# Replacements in a nanobody against CutA

A tryptophan on a β-strand is the landmark of this site on the divalent-cation tolerance protein CutA from Verrucomicrobiota. Tyrosines and glutamates surround it, and nearby a helix runs into an acidic loop.

Target: MKLALTTFATQEEAAAVVRQLLEERVIACGTILPPARSLYVWHGKVEDSTESVVLLKTGASRLDDLRERLLALHPYDTPEFVVLDPETASPAYLAWVRQSCGE

Starting nanobody: EVQLVESGGGLVQAGGSLRLSCAASGRTISELLMGWFRQAPGKERTFVARIKATDGRTYYADSVKGRFTISRDNAKNTVYLQMNSLKPEDTAIYYCAAADAGSPHGIFDYWGQGTQVTVSS

Structure prediction before any mutation:
Amino acid sequence: MKLALTTFATQEEAAAVVRQLLEERVIACGTILPPARSLYVWHGKVEDSTESVVLLKTGASRLDDLRERLLALHPYDTPEFVVLDPETASPAYLAWVRQSCGE
Amino acid sequence: EVQLVESGGGLVQAGGSLRLSCAASGRTISELLMGWFRQAPGKERTFVARIKATDGRTYYADSVKGRFTISRDNAKNTVYLQMNSLKPEDTAIYYCAAADAGSPHGIFDYWGQGTQVTVSS
Repeated sequence: MKLALTTFATQEEAAAVVRQLLEERVIACGTILPPARSLYVWHGKVEDSTESVVLLKTGASRLDDLRERLLALHPYDTPEFVVLDPETASPAYLAWVRQSCGE
Repeated sequence: EVQLVESGGGLVQAGGSLRLSCAASGRTISELLMGWFRQAPGKERTFVARIKATDGRTYYADSVKGRFTISRDNAKNTVYLQMNSLKPEDTAIYYCAAADAGSPHGIFDYWGQGTQVTVSS
């Protein structure tokens, strides 16, 4: 399985995109974290934005499809899509993830 | 270097409609992420709608879905917000906004001065 990190401006936008990705079966789960603060430099200034962080869980074979669909659906011009490779996952959970993505 | 000018605000009865316009200059809106935000008295500015530059895909806050429509006319370099079935809670200053390409946090770089919308009960 793979994890992918992305961010949204609002919980509403995050839920809408996660729901669509679930309907397309390119993810098994999208966990929307409580609102977070993103601090970063933009145009020479430190910005302090409120964002919703999302953890997407998918099968390894669906990762390219997930990237394509997330980038198309995401409201940002350059959305975050950072892939994490889990060292391990429990066998039952991994089987559930694979089934959910049609693996 | 991008200037945004909103128009079309005013006073309207509940259940009525308004169409807001946002004229852009300095750059073509086909290169920008365009959006509408609003700020009610004493509250934070909140998202209303946005439209992607590349494919025209639209996004709405839940509170306006099915009632508001964002659209654009690239030939006029103008973005619109059609507001139908207006409610008193829609009363706010409405801001047009634009984002430079490449922003990874969805921040909007350019803001209009705002146009007042007042919905009477």

All structures and binding changes here are computed, and none is measured at the bench. Numbering is sequential along each chain, without an antibody scheme. Each step alters the baseline, the best design so far. Replaced residues are always the binder's, and the partners they touch are the target's.

## Step 1

Methionine goes in place of Arg57 in CDR2, with glutamine in place of Pro104 and leucine in place of Gly106 in CDR3. Arg57 rests on Leu73, Pro104 grazes a patch around Trp42, and Gly106 brushes Tyr76.

Predicted affinity for the target: worsened. No reliable complex emerges. Losing proline and glycine may reshape CDR3, but the replacements cannot be judged separately.

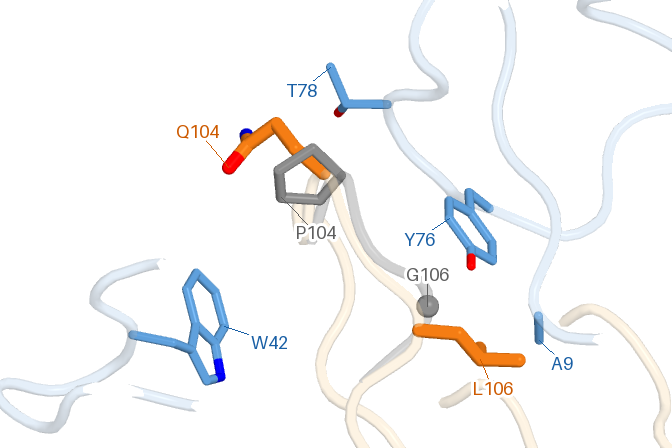
Positions 104 and 106, with old side chains gray, the new glutamine and leucine orange, and target Ala9, Trp42, Tyr76 and Thr78 blue. In every panel, a dashed line is a polar contact in that particular model; only those that persist from model to model count as bonds in the text.

## Step 2

Isoleucine goes in place of Leu33, a CDR1 residue that skims Pro75 and Asp77.

When it enters the baseline, predicted binding holds steady. Ile33 lies against Asp77, as now do binder Lys52 and Ala101. Exchanging similar hydrocarbons probably offers a carboxylate little. Leucine stays.

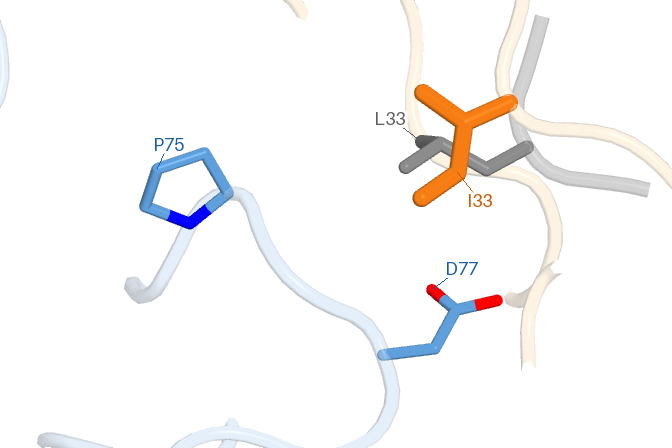
Isoleucine in place of Leu33, with target Pro75 and Asp77.

## Step 3

Phenylalanine goes in place of Gly106, which lightly touches Tyr76.

This variant reduces predicted binding, and its placement is uncertain. The loop may need glycine's small size or backbone freedom.

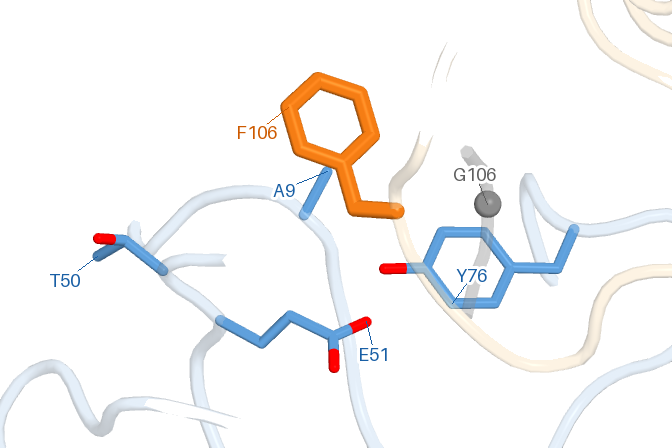
Phenylalanine in place of Gly106, with target Ala9, Thr50, Glu51 and Tyr76.

## Step 4

Leucine goes in place of His105 in CDR3. The histidine packs against Tyr40 and Glu51, hydrogen-bonds to Glu51, and bonds through its backbone to Tyr76.

Predicted affinity: worsened, with no dependable docking. Leucine cannot hydrogen-bond through its side chain, which likely leaves Glu51 without its partner.

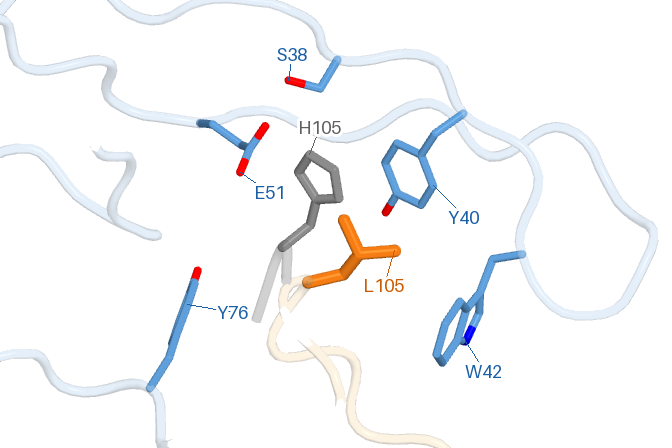
Leucine in place of His105, with target Ser38, Tyr40, Trp42, Glu51 and Tyr76.

## Step 5

CDR3 takes arginine in place of Ser103, leucine in place of Pro104 and glutamine in place of Gly106. Ser103 leans on Trp42, while the other two make only glancing contact.

With these introduced, modelled binding declines, and no trustworthy arrangement appears. As in step 1, the proline and glycine are both gone, so altered loop shape is a plausible but unisolated cause.

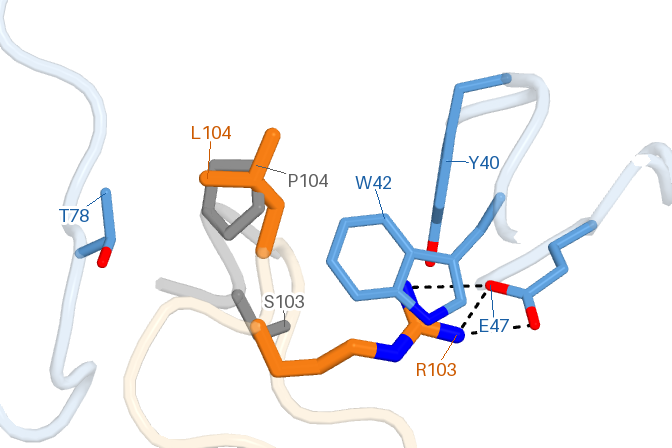
Arginine at 103 and leucine at 104, with target Tyr40, Trp42, Glu47 and Thr78.

## Step 6

Lysine goes in place of Gly102, whose backbone in CDR3 hydrogen-bonds to Asp77.

The variant improves predicted binding and becomes the baseline. Lys102 only grazes Trp42 and Thr78. Asp77 now bonds to the backbone of binder Ala53 and Thr54 and meets Lys52, while framework Phe47 and Asp62 leave target Glu13 and Glu12. The lysine forms no salt bridge, so the gain may come from a less flexible loop letting CDR2 settle around Asp77.

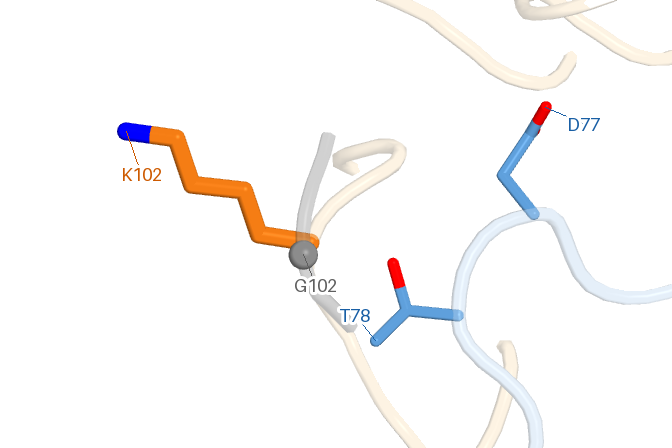
Lysine in place of Gly102, with target Asp77 and Thr78.

## Step 7

Tyrosine goes in place of Leu33, aspartate in place of Tyr59 and glycine in place of Ser103. Leu33 skims Pro75 and Asp77, and Ser103 meets Trp42. Tyr59, in CDR2, hydrogen-bonds to the backbone of Leu73 and His74 and covers Pro75.

Predicted affinity: greatly worsened. The complex is too uncertain to read. Aspartate lacks tyrosine's reach and ring, making it a suspect, though the other replacements may contribute.

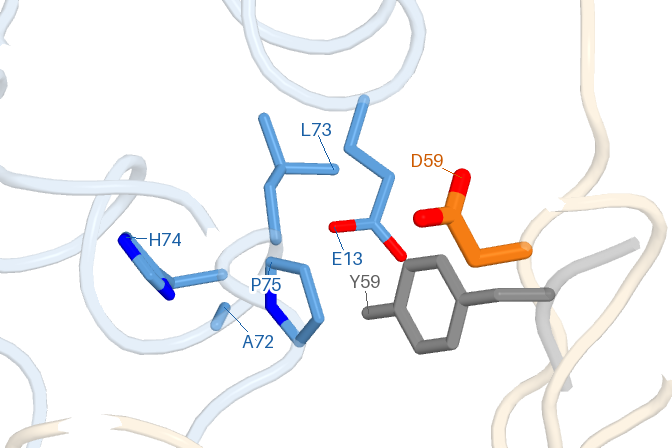
Aspartate in place of Tyr59, with target Glu13 and Ala72 through Pro75.

## Step 8

Serine goes in place of Ala101 in CDR3, which sits against Asp77 and bonds through its backbone to Thr78.

With serine introduced, expected binding holds steady. Both contacts persist, suggesting that the backbone does the work here. Alanine stays.

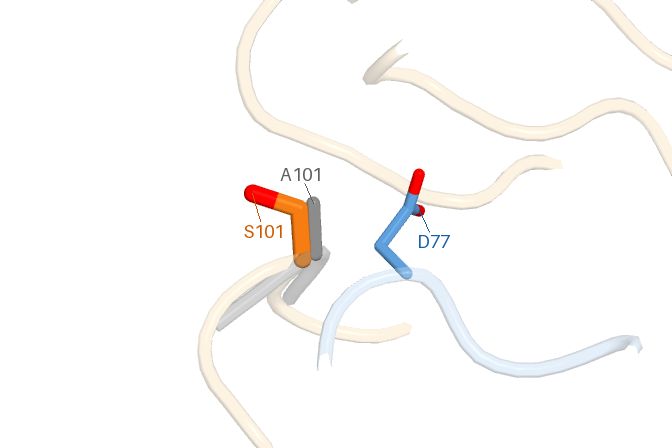
Serine in place of Ala101, with target Asp77.

## Step 9

Leucine goes in place of Arg57, arginine in place of Tyr59 and asparagine in place of Lys102. Arg57 now bonds to the Ala72 backbone, Tyr59 holds Leu73 through Pro75, and Lys102 brushes Trp42 and Thr78.

The variant reduces predicted binding and yields no credible pose. Disturbing CDR2's hold on the helix end is a possible reason, but no single replacement can be blamed.

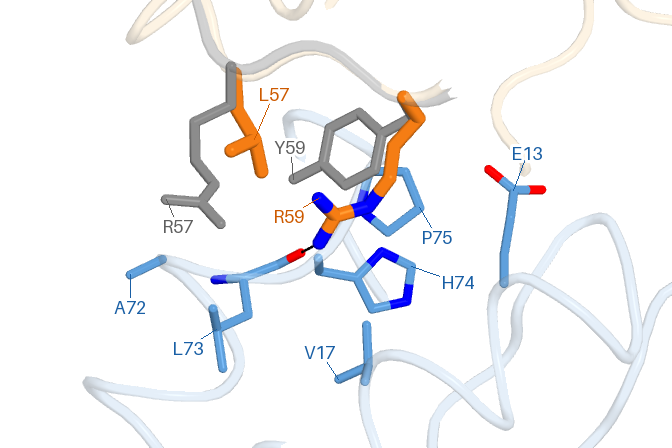
Leucine at 57 and arginine at 59, with target Glu13, Val17 and Ala72 through Pro75.

## Step 10

Asparagine goes in place of Asp55, a CDR2 residue just within reach of Ala72.

Predicted affinity: improved, and Asn55 joins the baseline. It hydrogen-bonds to the Ala72 backbone, while binder Arg57 gives up its bond there. Exposed carbonyls at a helix end want donors, which likely favors an amide over a carboxylate.

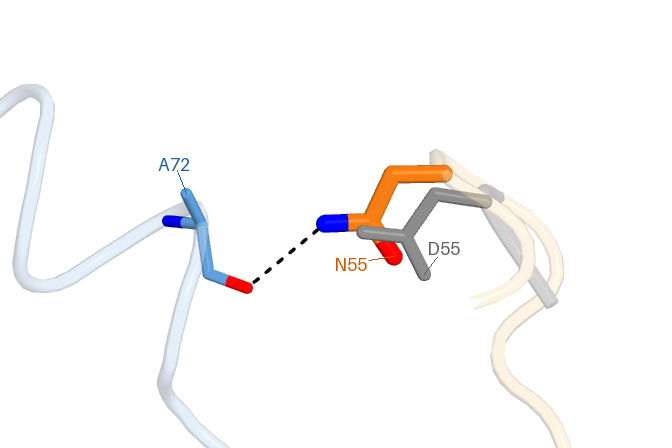
Asparagine in place of Asp55, with target Ala72.

## Step 11

Alanine goes in place of Leu33, leucine in place of Lys102 and lysine in place of Ile107. The first two old residues touch the target faintly, while Ile107 in CDR3 packs against Trp42 and Glu47.

With these introduced, predicted binding improves, and all three carry forward. Ala33 and Leu102 remain marginal contacts. Lys107 leaves Trp42 but forms a salt bridge with Glu47. That charge pairing is an attractive explanation, though it is not tested alone.

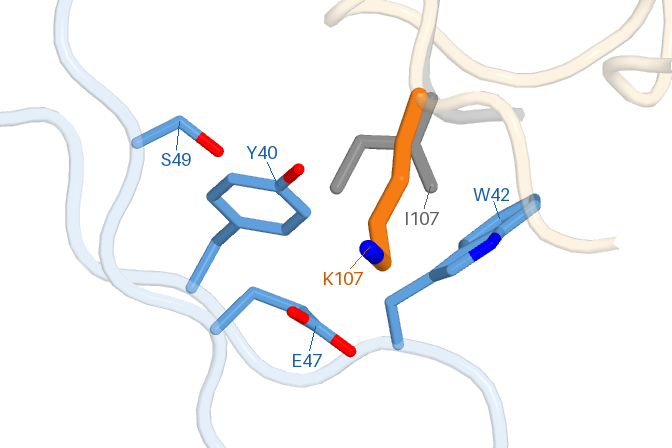
Lysine in place of Ile107, with target Tyr40, Trp42, Glu47 and Ser49.

## Step 12

Threonine goes in place of Ala33, alanine in place of Thr54 and aspartate in place of Tyr59. Ala33 grazes Asp77, Thr54 bonds to it through both side chain and backbone, and Tyr59 holds Leu73 through Pro75.

The variant sharply reduces predicted binding. Thr33 gains a hydrogen bond to Asp77, but Ala54 keeps only the backbone bond, and Asp59 merely skims Pro75. The lost CDR2 bonds probably outweigh the addition. Step 7 shares Asp59, which strengthens the suspicion without proving it.

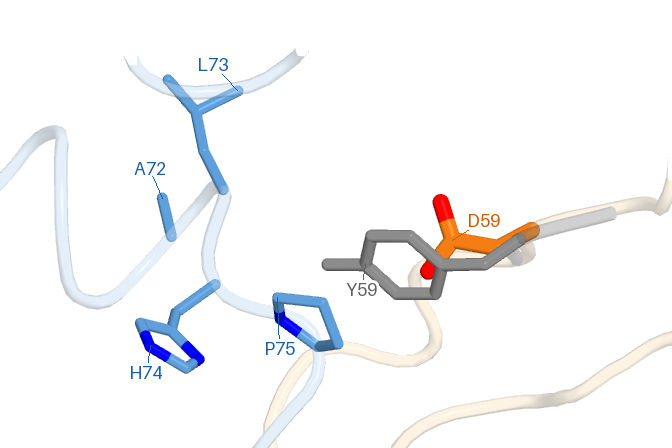
Aspartate in place of Tyr59, with target Ala72 through Pro75.

## Step 13

Tyrosine goes in place of Ala101, which still meets Asp77 and Thr78.

Predicted affinity: maintained. Tyr101 keeps the same contacts, and binder Pro104 settles against Trp42. As with serine, the side chain seems to matter little. Alanine stays.

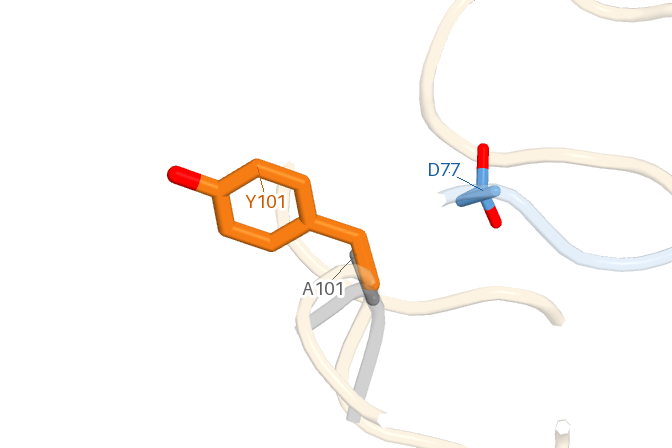
Tyrosine in place of Ala101, with target Asp77.

## Step 14

Valine goes in place of His105, the partner of Tyr40, Glu51 and Tyr76.

When valine enters the baseline, computed binding declines. It retains the Tyr40 packing and the backbone bond to Tyr76, and binder Pro104 meets Trp42, but contact with Glu51 disappears. Together with step 4, this points to a need for histidine's polar ring.

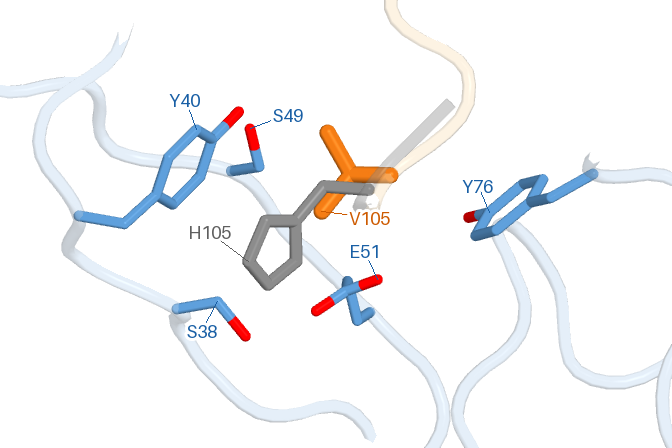
Valine in place of His105, with target Ser38, Tyr40, Ser49, Glu51 and Tyr76.

## Step 15

Alanine goes in place of Leu102, which brushes Trp42 and Thr78.

The variant does essentially nothing to predicted binding, and the same faint contacts remain. This fits the idea that step 6 gains from losing glycine more than from any particular side chain. Leucine stays.

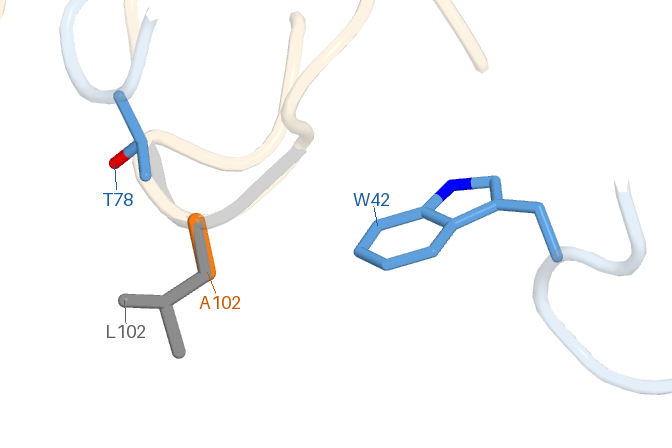
Alanine in place of Leu102, with target Trp42 and Thr78.

## Step 16

Serine goes in place of Thr28, tyrosine in place of Leu32 and asparagine in place of Ser103. The two CDR1 residues make no lasting target contact, and Ser103 lies against Trp42.

Predicted affinity: improved, and all three join the baseline. Asn103 still meets Trp42, while Ser28 and Tyr32 have no steady partner. The contacts do not explain the gain.

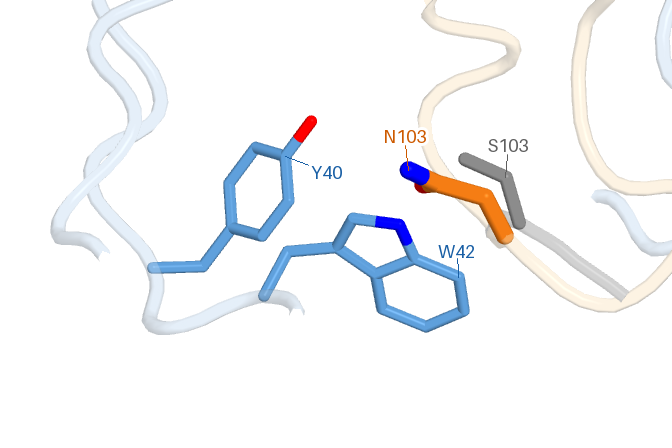
Asparagine in place of Ser103, with target Tyr40 and Trp42.

## Step 17

Proline goes in place of Gly106, still lightly touching Tyr76.

With proline introduced, predicted binding declines. Pro106 packs against Tyr76, but other contacts shift. Binder His105 moves its backbone bond from Tyr76 to Tyr40, and Lys52 trades the Ala72 backbone for that of Tyr76. Binder Lys107 loses its packing on Glu47 and bonds to the Asp48 backbone. As with phenylalanine, the loop probably cannot keep its preferred shape without glycine, which stays.

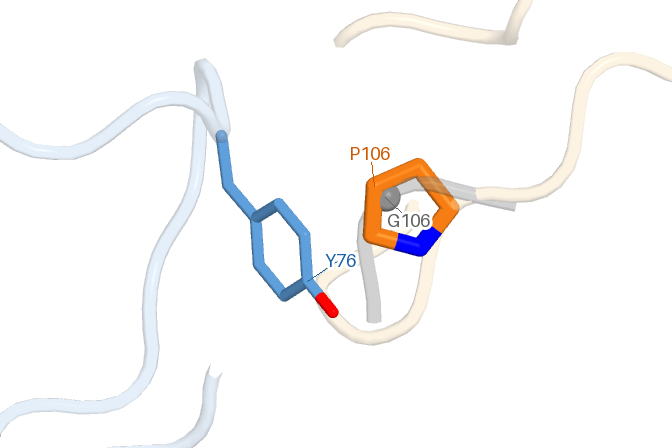
Proline in place of Gly106, with target Tyr76.

## What this target wants

The best design is the baseline from step 16, with a confidently modelled interface and far better predicted binding than the start. It carries Ser28, Tyr32, Ala33, Asn55, Leu102, Asn103 and Lys107.

Final sequence: EVQLVESGGGLVQAGGSLRLSCAASGRSISEYAMGWFRQAPGKERTFVARIKATNGRTYYADSVKGRFTISRDNAKNTVYLQMNSLKPEDTAIYYCAAADALNPHGKFDYWGQGTQVTVSS

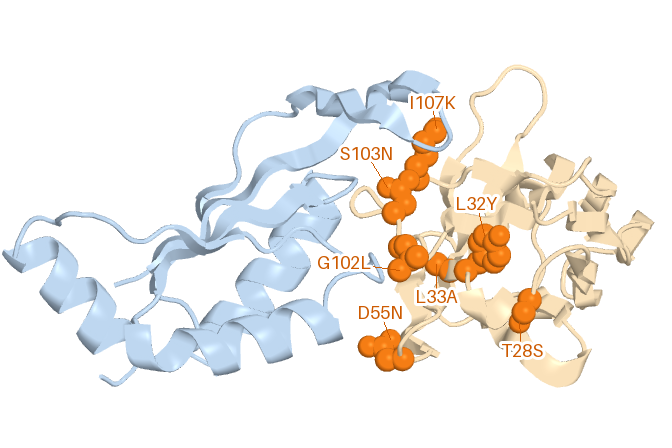
The final complex, with the target pale blue, the binder pale orange and side chains that differ from the start as orange spheres.

In CDR2, the predictions favor hydrogen-bond donors. Binder Lys52, Asn55 and Tyr59 address the target backbone from Leu71 to His74, with the tyrosine ring covering Pro75. Binder Thr54 and the Ala53 backbone hold target Asp77, and binder Arg50 pairs with target Glu13.

In CDR3, they favor histidine at 105 for target Tyr40 and Glu51, and glycine at 106. The best design also offers Lys107 to target Glu47 and surrounds target Trp42 with Asp100, Asn103 and Asp109. Position 101 accepts small or large side chains, and 102 accepts several, though glycine appears less suitable.

The predictions discourage aliphatic residues at 105, bulk or rigidity at 106, and aspartate at 55. Replacing binder Tyr59 or Pro104 also looks risky, although both are changed only in combination with others.